# Fitting a minibinder to 5-hydroxyisourate hydrolase

The surface covered by the binder on 5-hydroxyisourate hydrolase from Actinomadura consisted of strands and their adjoining loops. It included exposed leucines, a neighboring aspartate and arginine, and a C-terminal tail bearing a tyrosine.

Target sequence: MTASSPESVPAPEAAPGHVSTHVLDTHRGLPAAEVPVRLDAYDGNAWQALAEGMTDADGRWSAPQVPAAPGTYRLRFGTGPYFAGIGVPTFYPEVSVIFTIAVAGQRHHVPLLLSPYGYSTYRGS

Starting minibinder, 67 residues: GRSYTVVVVDEEGQPVFVLDENVYYYLLDDDELKEAVKEEMEEHPGEKSFRLEFEGRRYLVIVFEDD

In silico complex, binder last:
Amino acid sequence: MTASSPESVPAPEAAPGHVSTHVLDTHRGLPAAEVPVRLDAYDGNAWQALAEGMTDADGRWSAPQVPAAPGTYRLRFGTGPYFAGIGVPTFYPEVSVIFTIAVAGQRHHVPLLLSPYGYSTYRGS
Amino acid sequence: GRSYTVVVVDEEGQPVFVLDENVYYYLLDDDELKEAVKEEMEEHPGEKSFRLEFEGRRYLVIVFEDD
């Protein structure tokens, strides 16, 4: 649905739904703690930064604010800094995962299974 | 409460499926392998990883437990 006037525009933010991730170091068999994470939204021309942070001790991170609209989003993972911090060479200075949000109020969990020379991602719960 | 994420990798190190919050996420759709993994997990309580041979192929099962 496209908004037709300012008075009919939905609230500025959708209800709390979250973009979250869980980074699992499959090389060490441990959660990947202190991985830099950035969330961006595509506006049709450029990426707009929405949030950033670090994964916690369990390898988890959630954006503090919910996306305002359906669209194309990107998570950027600081895999280079992560592996540098544990003294392991990696092929990936950064991993970037682009995904879609069809319903802004729903949860979008995007885990990253991470090794120094390979990764996988999927949409989780 | 405790939660688990279980990642099963093949001999090449490629993830073949994930069990996350009691939901299976499949890179390889093989119900018999899933059951074999569940059975072996019961044989390895508290282990962070263990090997499994199934239908002539070898897998590594990695268990990630939240605090």

The binder initially laid T5, I62 and F64 over the target stretch from L24 to L30, and V7 and P15 against target L113. Binder V18, D20 and Y25 met the target's tail, Y122 to S125, while binder D66 and D67 lay by the charged pair, target D58 and R60.

All complexes described here were computer models, and the binding outcomes were predicted from them rather than measured. Each trial made one or more swaps in the best binder so far, called the template.

## Trial 1: E21D + I62L

E21D + I62L left predicted binding essentially unchanged, and the starting design remained the template. Shortening the binder's loop glutamate removed only a glancing contact with target R60. In strand 5, leucine rested on target T26 and G29 just as its isomer had. Binder D20 lost a hydrogen bond to target Y122, and binder D66 its packing on target D58, at no evident net cost.

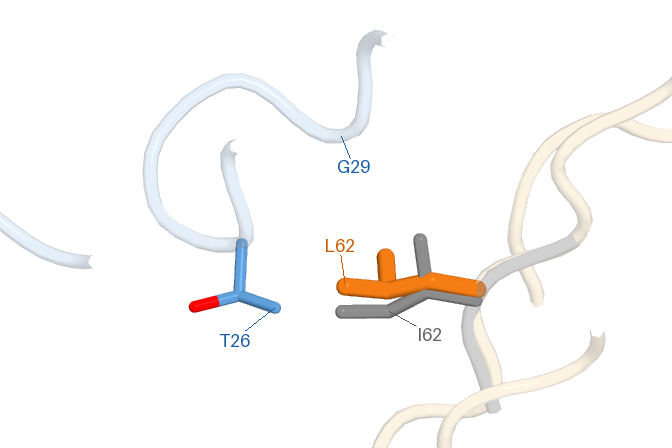
I62L is shown with the old side chain in gray, the new one in orange, and target T26 and G29 in blue. Here and below, any dashes link polar atoms that lie close in one sampled model; only those that persist from model to model count as bonds in the text.

## Trial 2: V9L

With V9L, predicted binding was improved, and the variant became the template. Valine in strand 1 had made no lasting contact with the target, whereas leucine, one carbon longer, just reached target T26. The extra nonpolar reach may explain the gain, although the contact was light.

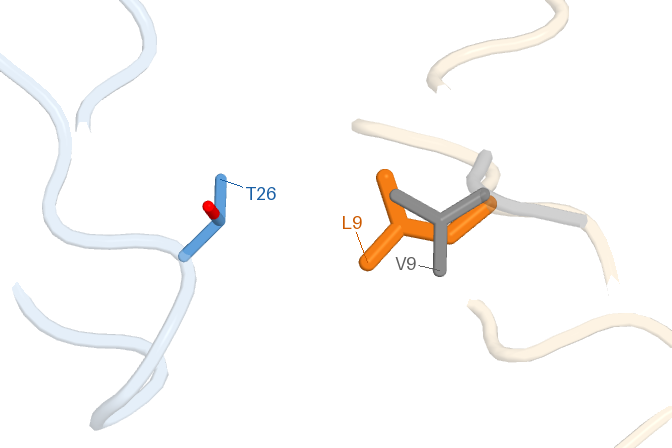
V9L is shown beside target T26.

## Trial 3: Q14R + L27F

Q14R + L27F came out ahead in the prediction, and both loop swaps were carried forward. Position 14 had no stable target contact before or after. At position 27, where leucine had also lacked one, phenylalanine settled against target L113 and S120. A broad ring covering an exposed leucine is a plausible source of the gain, but neither swap was tested alone.

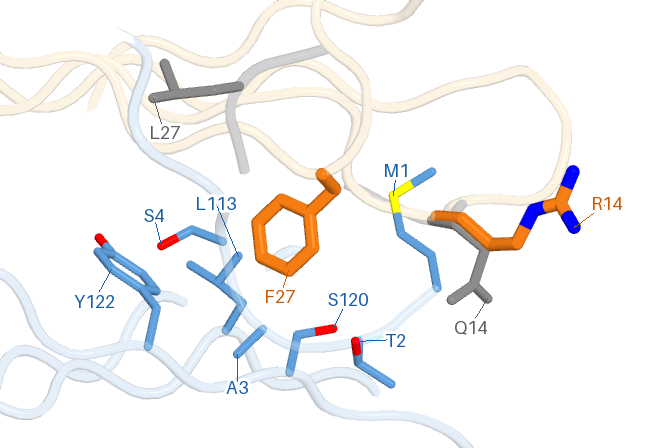
L27F and Q14R are shown with target residues including L113, S120 and Y122, the old binder laid onto the new pose.

## Trial 4: F27Y + F64W

F27Y + F64W was far inferior by the score and was discarded. In the template, loop residue F27 had covered target L113 and S120, and F64 in strand 5 had lain against target L24, G29, L30 and P31. The variant could not be placed reliably on the target. Either an added hydroxyl or a bulkier indole might have disturbed these largely nonpolar contacts.

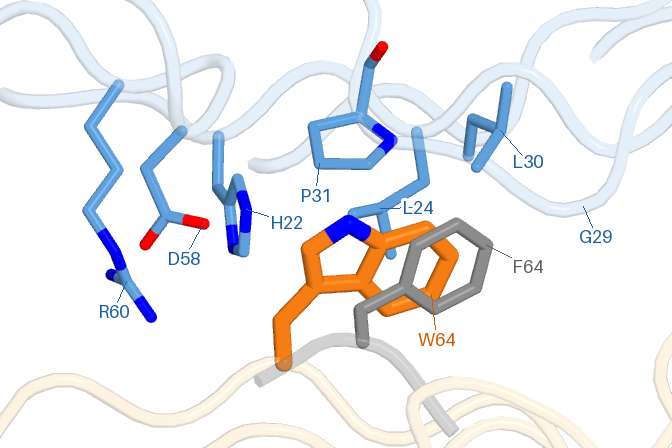
F64W is shown among target residues including L24, G29, L30 and P31.

## Trial 5: T5Q

T5Q sharply reduced predicted binding, so the template kept its threonine. That short, branched residue in strand 1 had rested against target L24. With glutamine, the model yielded no dependable arrangement of the complex. A longer, more polar side chain may have been a poor neighbor for the target leucine.

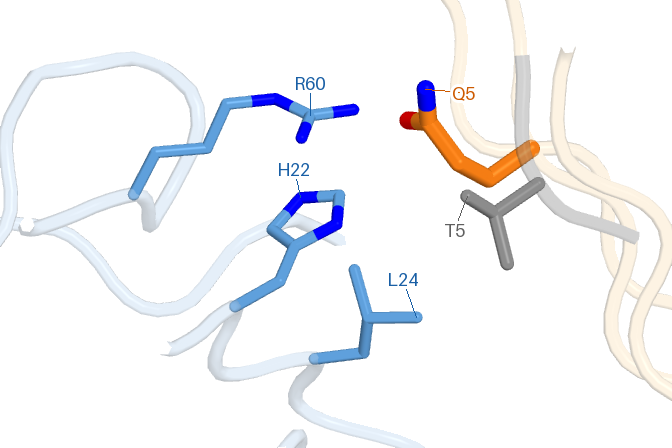
T5Q is shown with target H22, L24 and R60.

## Trial 6: K48R

K48R was superior by the score and entered the template. The loop lysine had made no persistent target contact, while arginine, carrying the same charge on a broader group, grazed target L30. Binder F27 also gained packing against target Y122, so the benefit may have been partly indirect.

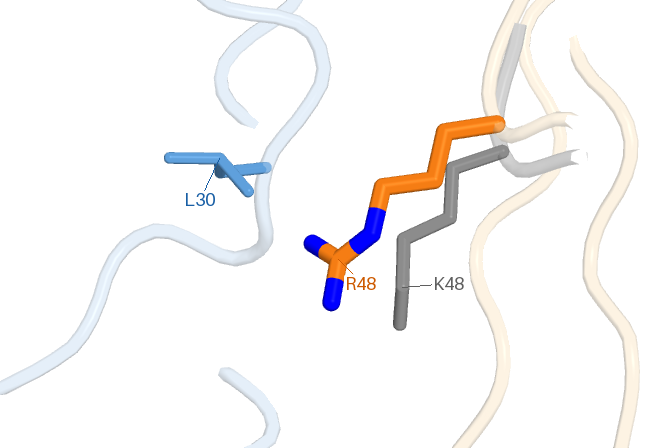
K48R is shown near target L30.

## Trial 7: V16Q + L28V

After V16Q + L28V, predicted binding was improved, and both swaps were kept. Neither position 16 in strand 2 nor position 28 in a loop engaged the target steadily, before or after. Binder F64 added a contact with target D25, but the contacts offered no direct explanation for the gain.

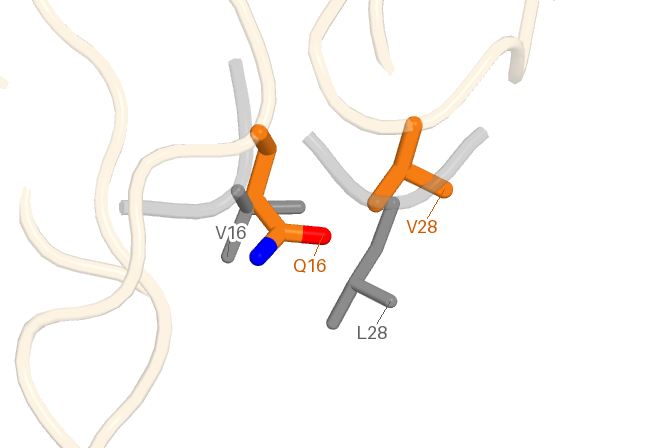
V16Q and L28V are shown with no target residue close enough to be drawn.

## Trial 8: P15S + F64A

P15S + F64A fell far behind in the prediction and was not adopted. The loop proline had touched target L113 and S120, and the phenylalanine had spanned target L24, D25, G29, L30 and P31. No trustworthy pose emerged for the variant. Both swaps removed nonpolar surface from the interface, and either could have been responsible.

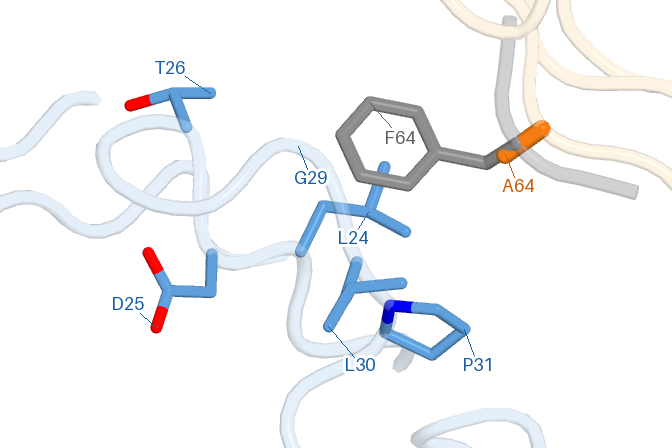
F64A is shown with target L24 to T26 and G29 to P31, the variant laid onto the earlier design's pose.

## Trial 9: V23W + Y26I

V23W + Y26I reduced predicted binding, and the template stood. Both swaps lay in strand 3. Despite its size, tryptophan only brushed target S125, as valine had, and neither residue at position 26 held a target contact. The interface contacts did not account for the loss.

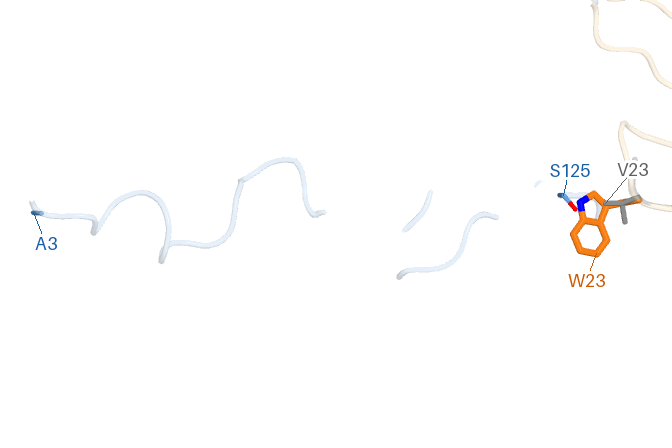
V23W is shown with target A3 and S125.

## Trial 10: L9A

The L9A variant was much inferior by the score, and leucine was retained. In the template, binder L9 now packed against target T26, a contact that alanine's methyl group did not maintain. Binder F64 also lost touch with target D25. Together with trial 2, this suggested that position 9 needed enough length to reach from strand 1 to the target loop.

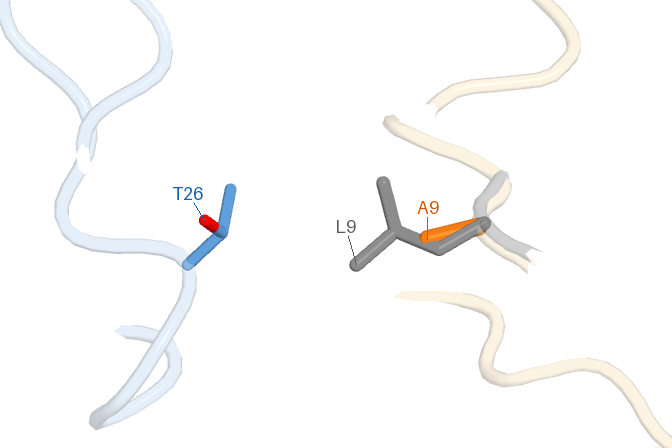
L9A is shown beside target T26.

## Trial 11: Y26F + I62L

Y26F + I62L came out about level in the prediction, so neither swap was kept. Leucine at 62 preserved the contacts with target T26 and G29. Unlike the tyrosine before it, F26 in strand 3 lay against target L113, S120 and Y122.

Binder Y24 took over from binder Y25 on target Y122 and G124, binder N22 gained a hydrogen bond to target S125, and binder T5 left target L24. The gains and losses appeared to cancel.

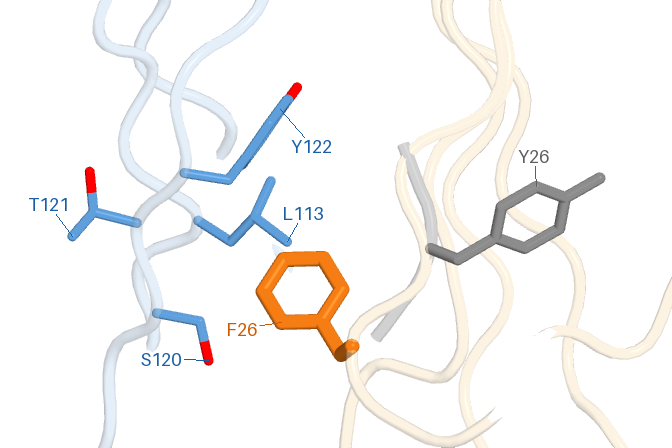
Y26F is shown with target L113, S120, T121 and Y122, the old binder laid onto the new pose.

## Trial 12: Y24T

With Y24T, predicted binding was practically unchanged, and the template stayed as it was. Neither tyrosine nor threonine at this strand 3 position made a sustained target contact, which probably explains why the ring was dispensable.

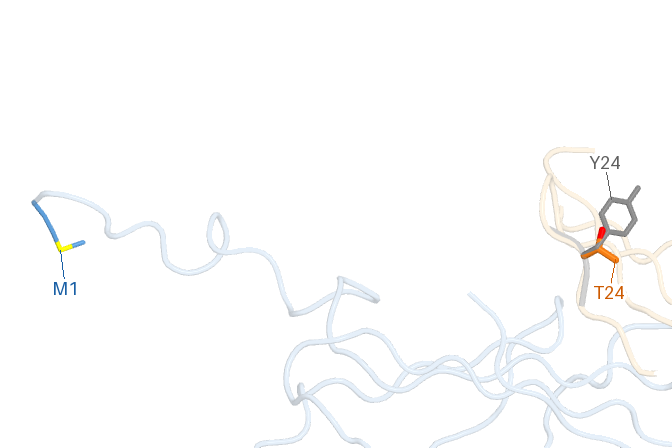
Y24T is shown with target M1.

## Trial 13: F64N

F64N greatly reduced predicted binding and was rejected. With a small polar amide replacing the ring that had covered target L24, D25 and G29 to P31, the binder's placement became uncertain. This swap isolated position 64, and it suggested that broad nonpolar packing there anchored the complex.

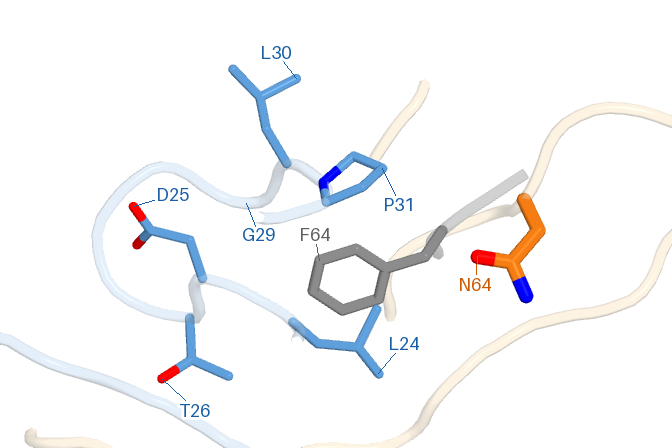
F64N is shown with target L24 to T26 and G29 to P31, the variant superimposed on the earlier design's pose.

## Trial 14: Y25W + I62V

Y25W + I62V finished far behind the template in the prediction and was dropped. Y25 in strand 3 had lain on target Y122 and G124 while hydrogen bonding to both the backbone and side chain of target S125. Tryptophan spread along target Y122 to S125 but made neither bond.

The smaller valine at 62 kept target G29 and lost target T26, and binder D67 lost its backbone hydrogen bond to target D58. Lost polar bonds, thinner packing or both may have caused the decline.

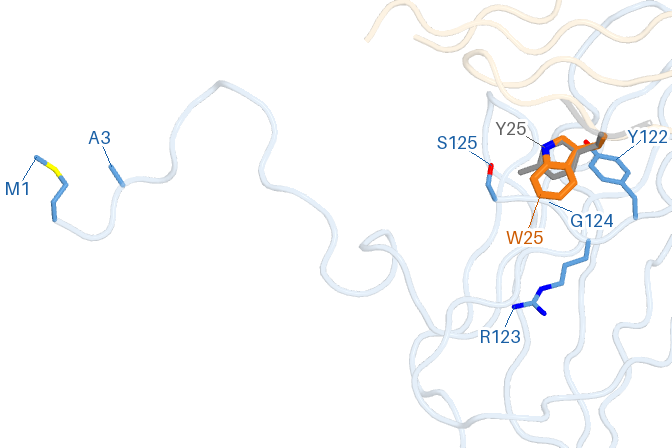
Y25W is shown with target residues including Y122, R123, G124 and S125.

## Trial 15: V7Y + Y26V

For V7Y + Y26V, predicted binding was severely reduced, and the template was retained. V7 in strand 1 had sat against target L113, whereas Y26 had no regular partner on the target. The variant gave no credible pose. Crowding by a large ring at position 7 was one possible cause, though an effect of Y26V could not be excluded.

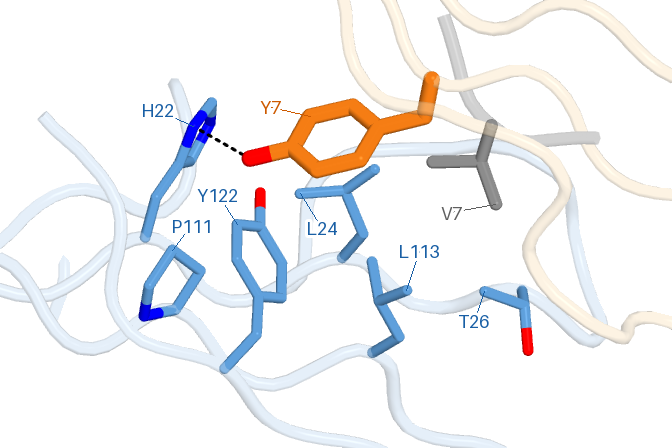
V7Y is shown among target residues including L24, P111, L113 and Y122.

## Trial 16: V18I + F64V

V18I + F64V proved far inferior by the score and was set aside. V18 in strand 2 had contacted target Y122, and F64 had covered the patch around target L24 and L30. The new complex was too uncertain for its contacts to be read. Losing the ring could have sufficed, given trial 13, but the part played by V18I remained unknown.

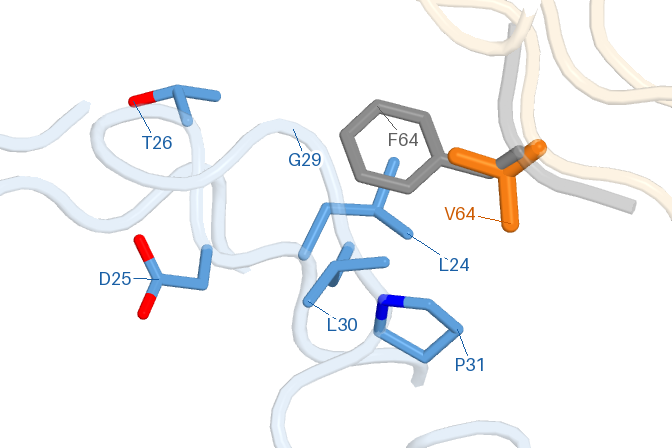
F64V is shown with target L24 to T26 and G29 to P31.

## Trial 17: D66N

D66N put the design far behind in the prediction, so aspartate stayed. In the binder's C-terminal loop, D66 had formed a salt bridge with target R60 while lying against the like-charged target D58. Neutral asparagine only skimmed target H22, D58 and R60. Binder D67 also lost its backbone hydrogen bond to target D58, and binder F64 its contact with target D25. The salt bridge apparently outweighed any repulsion.

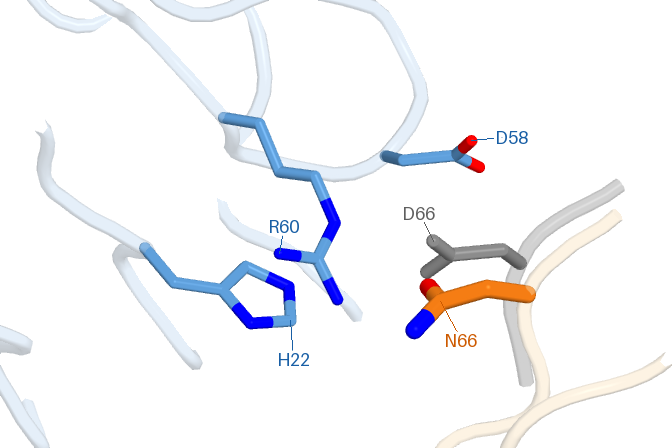
D66N is shown with target H22, D58 and R60.

## Trial 18: I62L + D67N

I62L + D67N improved predicted binding, and the pair joined the template. At the binder's last position, asparagine kept the backbone hydrogen bond to target D58, removed a like charge beside it, and added a further hydrogen bond to it. Leucine at 62 still met target T26 and G29, while binder F64 lost its contact with target D25. The chemistry and the level outcomes of earlier pairs containing I62L pointed toward D67N, although no variant isolated it.

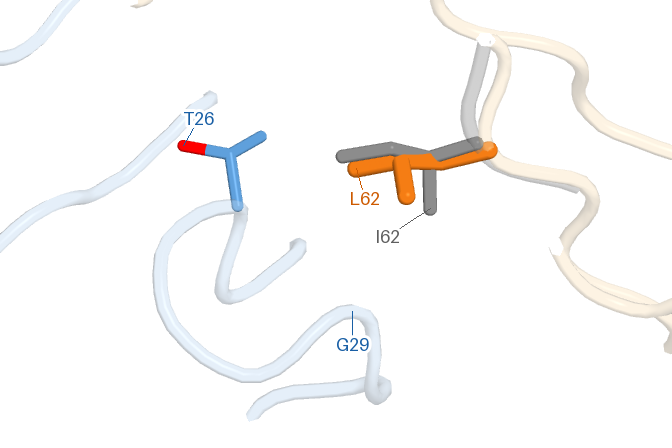
I62L is shown beside target T26 and G29.

## Trial 19: T5I + L60R

With T5I + L60R, predicted binding was strongly reduced, and neither swap was kept. Isoleucine lost the contact that threonine had made with target L24. Binder position 60, in strand 5, had no steady hold on the target as either leucine or arginine. The binder shifted, with F64 losing its packing on target P31 and D66 its packing on target D58 and R60. Either swap might have prompted the movement.

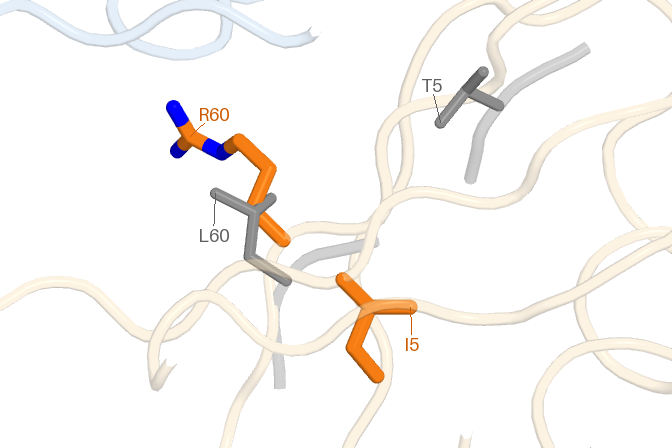
T5I and L60R are shown with the old binder laid onto the new pose and no target residue near enough to be drawn.

## The final design

The best design was the template from trial 18, carrying V9L + Q14R + V16Q + L27F + L28V + K48R + I62L + D67N. It came out far ahead of the starting binder in the prediction, and its interface was modeled with confidence.

Final sequence: GRSYTVVVLDEEGRPQFVLDENVYYYFVDDDELKEAVKEEMEEHPGERSFRLEFEGRRYLVLVFEDN

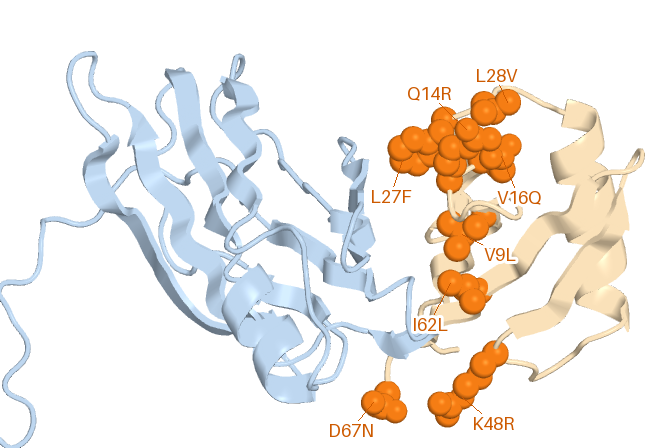
The final complex is shown with the target in pale blue, the binder in pale orange, and side chains that differ from the start as orange spheres.

## What the target asked of a binder

The predictions favored closely fitted packing over the target's exposed leucines. Binder F64 covered target L24 and G29 to P31, and every variant replacing it fared far worse. Compact T5 met target L24, while binder V7, P15 and the aromatic F27 gathered on target L113. Leucine or isoleucine at binder position 62 suited target T26 and G29. Leucine was preferred to shorter residues at position 9, although it was not among the firm contacts of the final model.

At the target's tail, the favored design kept binder V18 against target Y122 and binder Y25 hydrogen bonded to target S125. At the charged pair, the predictions favored an acid at binder position 66 for target R60 and, less certainly, a neutral amide at 67 for target D58. They also preferred arginine to lysine at binder position 48, near target L30.

The clearest swaps to avoid, on these predictions, were a small polar residue at 64, glutamine at 5, alanine at 9 and loss of the charge at 66. Larger residues at 7 and 25, tyrosine at 27, serine at 15, isoleucine at 5 and valine at 62 were also suspect, but each was tested only alongside another swap.